# Fitting a two-helix minibinder to MsrA

How do you grip a surface that is oily in one spot and charged in the next? This site on peptide methionine sulfoxide reductase MsrA mixes aromatic rings and aliphatic side chains with acidic, amide-rich loops. A binder has to cover the greasy parts without burying polar groups that then lack a partner.

The target sequence: MEVATLGGGCFWCTEAVFKRVKGVVSVKPGYSGGKVPNPTYEEVCTDETGHAEVVQITFDPSVITYRELLEIFFEIHDPTTPNRQGNDVGSQYRSIILYHSEEQKKIAEEMIKLYERKLGKKVVTELVPFEAFYEAEDYHHDFYDKHKNYPYCKLVIDPKVKKFMKNFPDKASIRI

The starting minibinder, 64 residues long: QLDVDFTQEELEAMLIAFQALQSRLWKEVERSGEYNKRSIGALSQMGASFMRFLFAAQDKLDRQ

Structure prediction before any mutation:
Amino acid sequence: MEVATLGGGCFWCTEAVFKRVKGVVSVKPGYSGGKVPNPTYEEVCTDETGHAEVVQITFDPSVITYRELLEIFFEIHDPTTPNRQGNDVGSQYRSIILYHSEEQKKIAEEMIKLYERKLGKKVVTELVPFEAFYEAEDYHHDFYDKHKNYPYCKLVIDPKVKKFMKNFPDKASIRI
Amino acid sequence: QLDVDFTQEELEAMLIAFQALQSRLWKEVERSGEYNKRSIGALSQMGASFMRFLFAAQDKLDRQ
């Protein structure tokens, strides 16, 4: 099993997508990239902790590779906007990759360069070594699956899930 | 007493309107060059507060 830690906007969105990926064993929403230990959601929203909303993904590299996870990652969010993702404003929504190895760092560097060429824009994704992960409060877990009728889930998350299903149909798993 | 319940359609419209407001406010931050922690933090906290309200309103609707 290998671990990836990725932030691409609201972790409800990234959780929803990555939970639907074949070879992904678990997805945990949380906070990383900042300096305040054990932050609450409210503290992160002050923009004073330095944390990003992230998902920590445990995956089977024989089924899906780190490069393939990053391909999904870059296709489901806008990596060109600092301090926000879409209409969600705050540095906690920034594009960030926290790498767990030199091999992950190398792959991420290549993917950032690839997507700068693809998008014709600077990719502002922060690329930093992983240091610590703080799991989000229980009510943040499985948010999309628990609350599909909520306006945010319907209007913001559904389109991202649909985009994933359209662009990566061979990577989609059956979920329990 | 002004005790207002919202429909599903109204809650969705509120999110759409709020997201448009957030986008406009962010564009003013960009245009002004006032990229400071206080301005970004204020927009972030306003977003968190609005979402708390929206979820509470949705939960009330679901109980009916």

The structures here are computed rather than measured, so every effect on binding is a prediction too. Each candidate carries substitutions in the binder and is compared with the template, the best design so far.

## What comes of isoleucine 16 to valine, glutamine 19 to aspartate and aspartate 62 to glutamine?

The candidate ranks lower. In the first helix, the shorter Val16 only grazes target Leu155, which isoleucine packs against. Asp19 still meets target Asn87, and Gln62, in the second helix, keeps the hydrogen bond to target Asn149. Lost hydrophobic contact is a plausible cause, though both charge changes could matter.

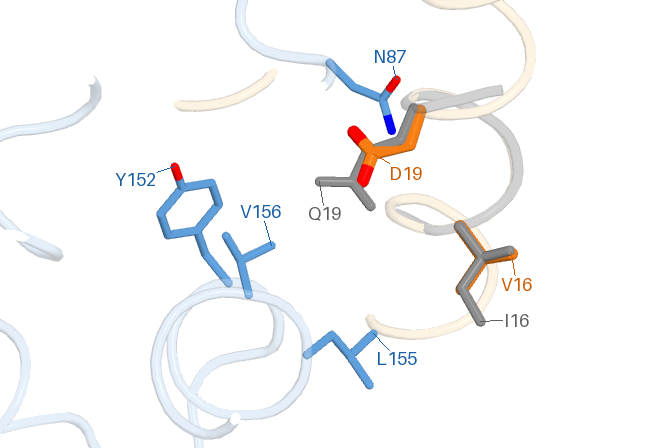
Glutamine 19 to aspartate and isoleucine 16 to valine near target Asn87 and Leu155, with old side chains gray, new ones orange and target residues blue. These views use one predicted model apiece and draw its polar contacts as dashes; a bond that most other predictions lack is treated as absent in the text.

## How do leucine 15 to tyrosine, lysine 37 to arginine and leucine 54 to histidine fare?

They rank about level with the template. Tyr15, in the first helix, keeps leucine's contacts with target Pro151, Tyr152 and Leu155 and reaches Val156. In the second helix, Arg37 only brushes the target, while His54 adds a hydrogen bond to target Tyr150. Binder Asp59 loses its own bond to that tyrosine, so gains and losses may cancel.

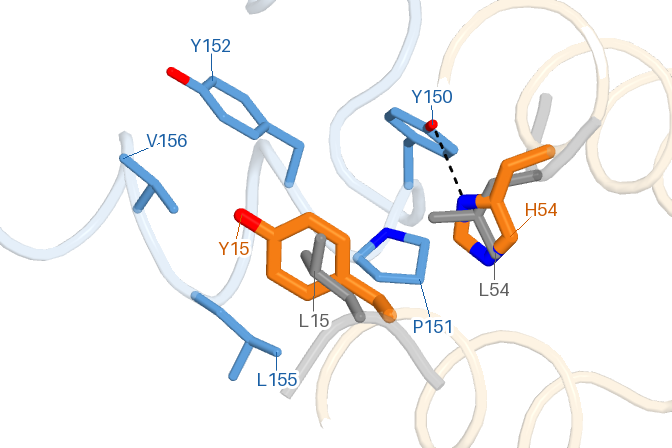
Leucine 15 to tyrosine and leucine 54 to histidine beside target Tyr150, Pro151, Tyr152 and Leu155.

## What does glutamine 22 to tyrosine do?

By the model, this candidate is far less likely to bind. Gln22, in the first helix, lightly touches target Asn87 and Val89, and with tyrosine there no reliable pose emerges. A rigid ring may be too bulky beside this loop.

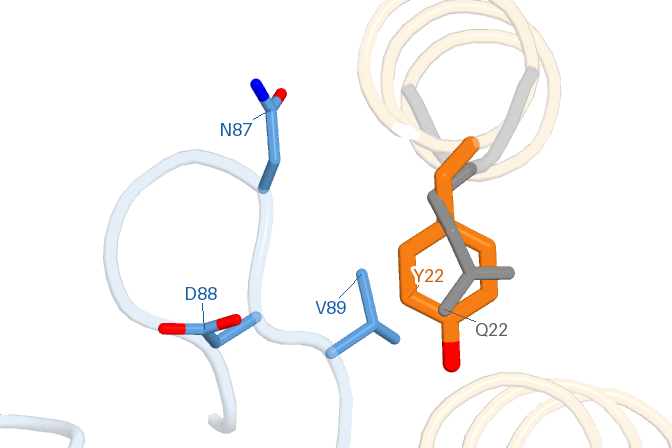
Glutamine 22 to tyrosine near target Asn87, Asp88 and Val89.

## Where does aspartate 62 to tryptophan rank?

It ranks lower. Near the end of the second helix, Asp62 hydrogen-bonds to target Asn149, whereas tryptophan merely rests against it. That amide seems better served by a polar partner than by a large ring.

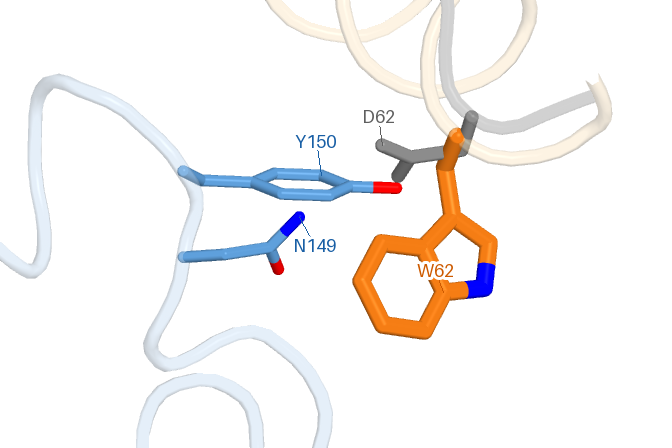
Aspartate 62 to tryptophan beside target Asn149 and Tyr150.

## What happens with tryptophan 26 to phenylalanine?

The ranking is essentially unchanged. Either ring, projecting from the first helix, packs against target Arg84 and Val89. The smaller one apparently covers enough of this patch, but the template keeps tryptophan.

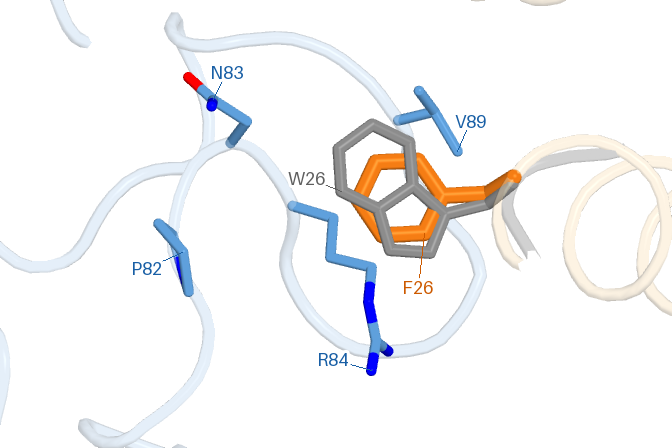
Tryptophan 26 to phenylalanine near target Arg84 and Val89.

## How does lysine 37 to tyrosine compare?

It ranks about the same. Lys37, early in the second helix, skims target Asp47, while tyrosine lies against both Asp47 and Glu48. A ring probably gains little from covering carboxylates that are comfortable in water.

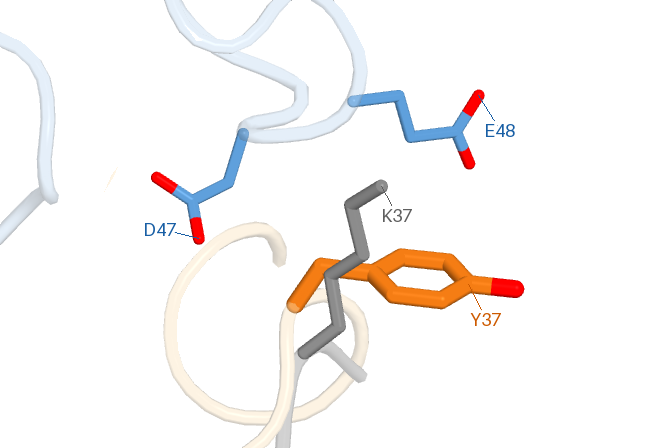
Lysine 37 to tyrosine beside target Asp47 and Glu48.

## What follows from glutamate 12 to tyrosine, lysine 37 to arginine and serine 44 to leucine?

The candidate ranks far lower, with no dependable pose. In the template, Glu12 in the first helix forms a salt bridge with target Lys154, and Ser44 in the second hydrogen-bonds to target Gln92 and the Cys45 backbone. Tyrosine lacks the charge and leucine lacks the hydroxyl. Either loss is a likelier cause than Arg37, which has already appeared in a level candidate.

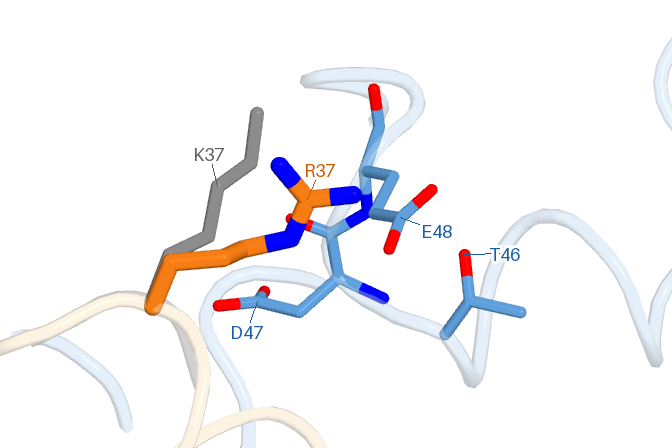
Lysine 37 to arginine near target Asp47 and Glu48, with the variant laid onto the earlier design's pose.

## What about leucine 11 to phenylalanine, leucine 43 to phenylalanine and aspartate 59 to serine?

Binding becomes far less likely by the model, which cannot place this binder with confidence. In the template, Leu11 in the first helix grazes target Pro151. In the second, Leu43 packs against target Val89 and Asp59 hydrogen-bonds to target Tyr150. The rings may crowd their surroundings, or serine may fall short of the tyrosine.

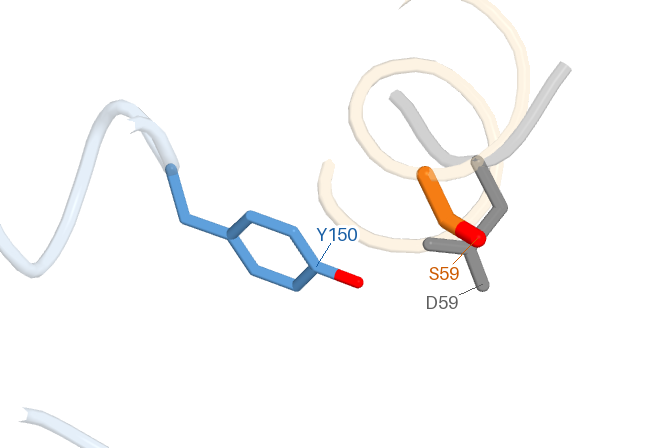
Aspartate 59 to serine beside target Tyr150, with the variant laid onto the earlier design's pose.

## How do lysine 37 to glutamine, alanine 48 to methionine and aspartate 62 to tyrosine play out?

These second-helix substitutions rank far lower, and the binder shifts on the target. Ala48 sits against target Cys45, but Met48 ends up grazing Asp47, Val89 and Gly90. Gln37 makes no lasting contact, Tyr62 trades the hydrogen bond to target Asn149 for packing, and binder Leu15 leaves target Pro151 and Tyr152. Methionine may be too long for alanine's space, though it is not tested alone.

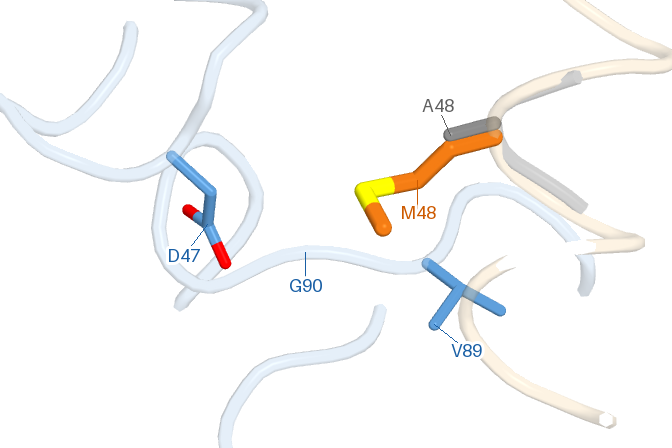
Alanine 48 to methionine near target Asp47, Val89 and Gly90, with the old binder laid onto the new pose.

## Where do leucine 15 to alanine, glutamine 19 to alanine and glycine 41 to leucine land?

They land far below the template, without a trustworthy pose. The alanines trim first-helix side chains that meet target Pro151, Tyr152, Leu155 and Asn87. Leu41 adds bulk where the second helix passes target Cys45, Thr46 and Asp47. Lost packing, new crowding or both could be responsible.

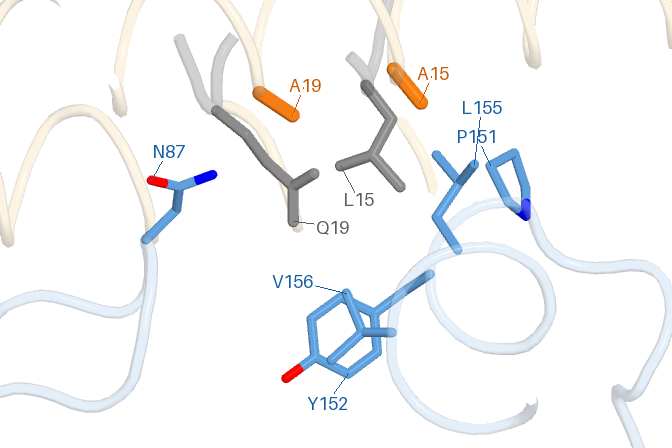
Leucine 15 to alanine and glutamine 19 to alanine near target Asn87, Pro151, Tyr152 and Leu155.

## What results from lysine 37 to arginine, glutamine 45 to leucine and alanine 48 to glutamine?

This second-helix trio ranks far lower. Leu45 loses glutamine's contact with target Thr46, and Arg37 holds no stable contact. Gln48 still meets target Cys45, so the contacts hardly explain so large a drop. It is, however, another poor result with a longer side chain replacing Ala48.

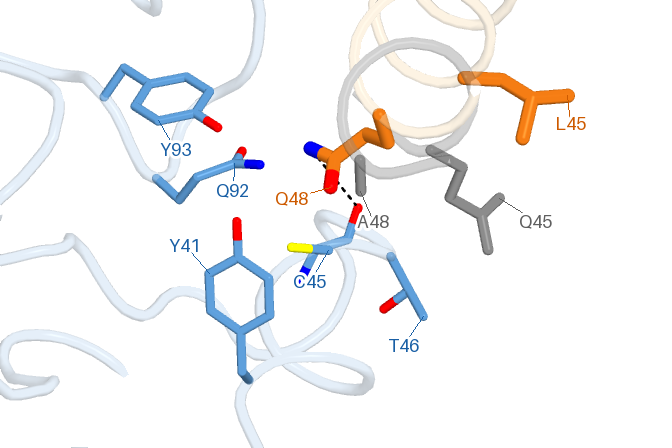
Alanine 48 to glutamine and glutamine 45 to leucine near target Cys45 and Thr46.

## What does glycine 47 to arginine change?

The candidate is more likely to bind, by the model, and becomes the template. Gly47, midway along the second helix, makes no consistent contact. Arginine reaches across to form a salt bridge with target Asp88 and hydrogen bonds with target Tyr93 and Tyr152. Its long arm and positive tip appear well matched to an acid flanked by hydroxyls, and replacing glycine may also steady the helix.

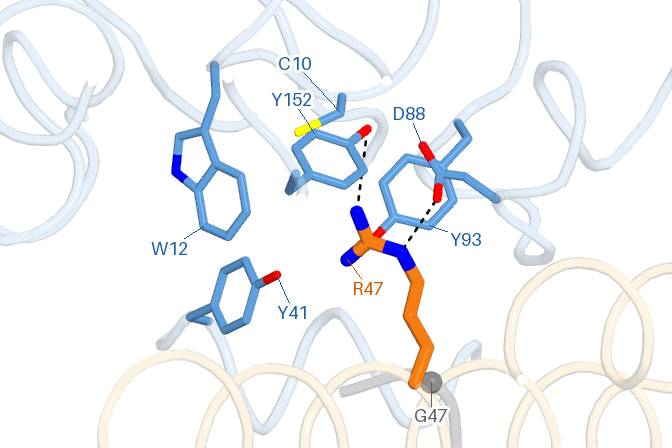
Glycine 47 to arginine among target Trp12, Asp88, Tyr93 and Tyr152.

## How do glutamine 22 to methionine, valine 29 to leucine and phenylalanine 55 to asparagine compare?

They rank higher, and all three join Arg47 in the template. In the first helix, Met22 packs against target Val89, perhaps flexing where tyrosine could not, while position 29 stays clear of the target. In the second, Asn55 gives up phenylalanine's contacts with target Trp12, Phe143 and Tyr152, stays against Tyr150 and hydrogen-bonds to Tyr139. Binder Trp26 also gains a hydrogen bond to target Asn87. The credit belongs to the set, since none is tested separately.

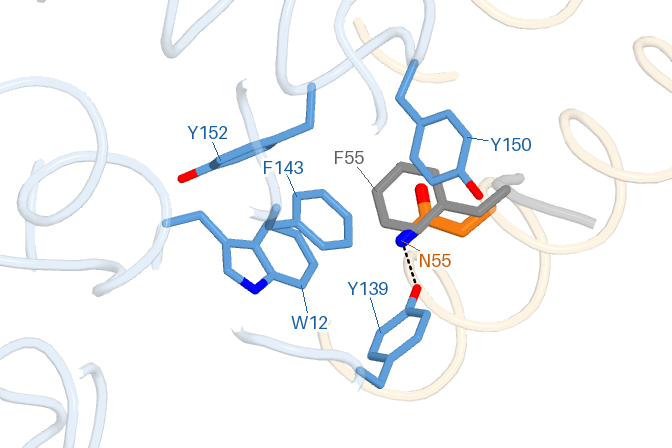
Phenylalanine 55 to asparagine among target Trp12, Tyr139, Phe143 and Tyr150.

## What is the effect of glutamate 12 to arginine?

By the model, binding is less likely. Glu12 pairs with target Lys154 and packs against Pro151 and Leu155, but arginine retains only the Leu155 contact. Nearby in the first helix, Gln8 loses its hydrogen bond to the target's Asn149 backbone. Swapping attraction to the lysine for repulsion is the natural explanation.

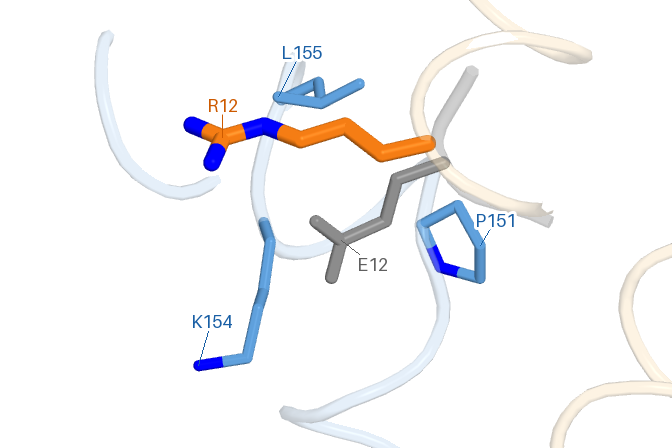
Glutamate 12 to arginine near target Pro151, Lys154 and Leu155.

## How does tyrosine 35 to glutamate turn out?

The ranking holds about steady, and the template stays. From the loop between the binder's helices, Tyr35 hydrogen-bonds to the backbone of target Pro82 and Asn83, while glutamate makes no lasting contact. These bonds seem dispensable, perhaps because water readily replaces them.

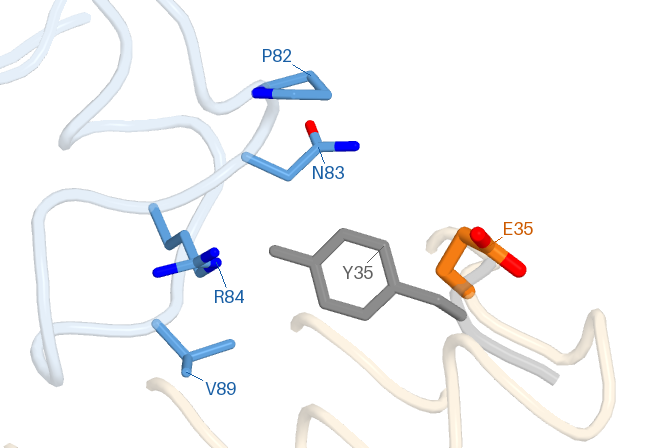
Tyrosine 35 to glutamate near target Pro82 and Asn83.

## What comes of isoleucine 16 to leucine, serine 44 to arginine and asparagine 55 to glutamine?

The candidate ranks far lower. Leu16 only skims target Leu155, while Gln55 preserves the bond to target Tyr139. Arg44 keeps serine's hydrogen-bond partners and adds contacts with target Asp47, Val89 and Gly90, yet binder Met22 leaves Val89. Arginine may be wedging into a space sized for serine, although the other substitutions could contribute.

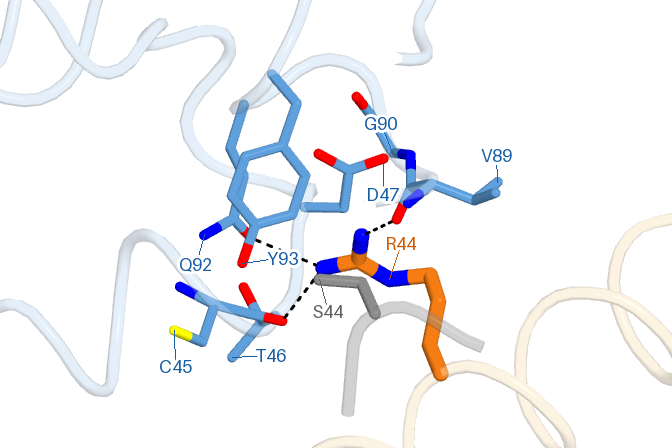
Serine 44 to arginine near target Cys45, Asp47, Val89 and Gln92.

## The resulting design

The best design combines glycine 47 to arginine, glutamine 22 to methionine, valine 29 to leucine and phenylalanine 55 to asparagine. It ranks far above the start, with a confidently predicted interface.

Its sequence: QLDVDFTQEELEAMLIAFQALMSRLWKELERSGEYNKRSIGALSQMRASFMRFLNAAQDKLDRQ

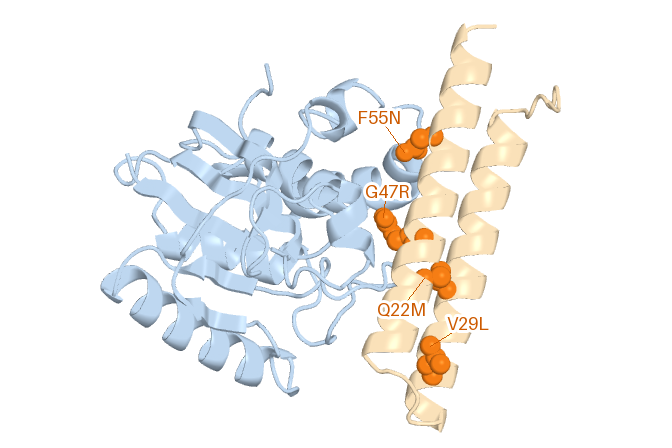
The final complex, with the target pale blue, the binder pale orange and side chains that differ from the start as orange spheres.

## What MsrA wants from a binder

The predictions favor an arginine at binder position 47, reaching target Asp88 and Tyr93, and an acid at position 12, facing target Lys154. Single substitutions support both. They also favor a hydrogen-bonding side chain such as Asp62 opposite target Asn149, with binder Asn55 and Asp59 meeting target Tyr139 and Tyr150 in the best model.

Hydrophobic packing supplies the rest. Binder Leu15, Ile16, Met51 and Leu54 cover the stretch from target Pro151 to Leu155, while Met22, Ile40, Leu43 and an aromatic ring at position 26 gather around target Val89. Binder positions 35 and 37 look more forgiving.

The predictions argue against tyrosine at binder position 22, a positive charge at 12 and large rings at 62. On weaker evidence, from combined substitutions, they favor keeping Ile16 and leaving Gly41, Ser44 and Ala48 small, since added bulk near target Cys45 consistently accompanies a far lower ranking.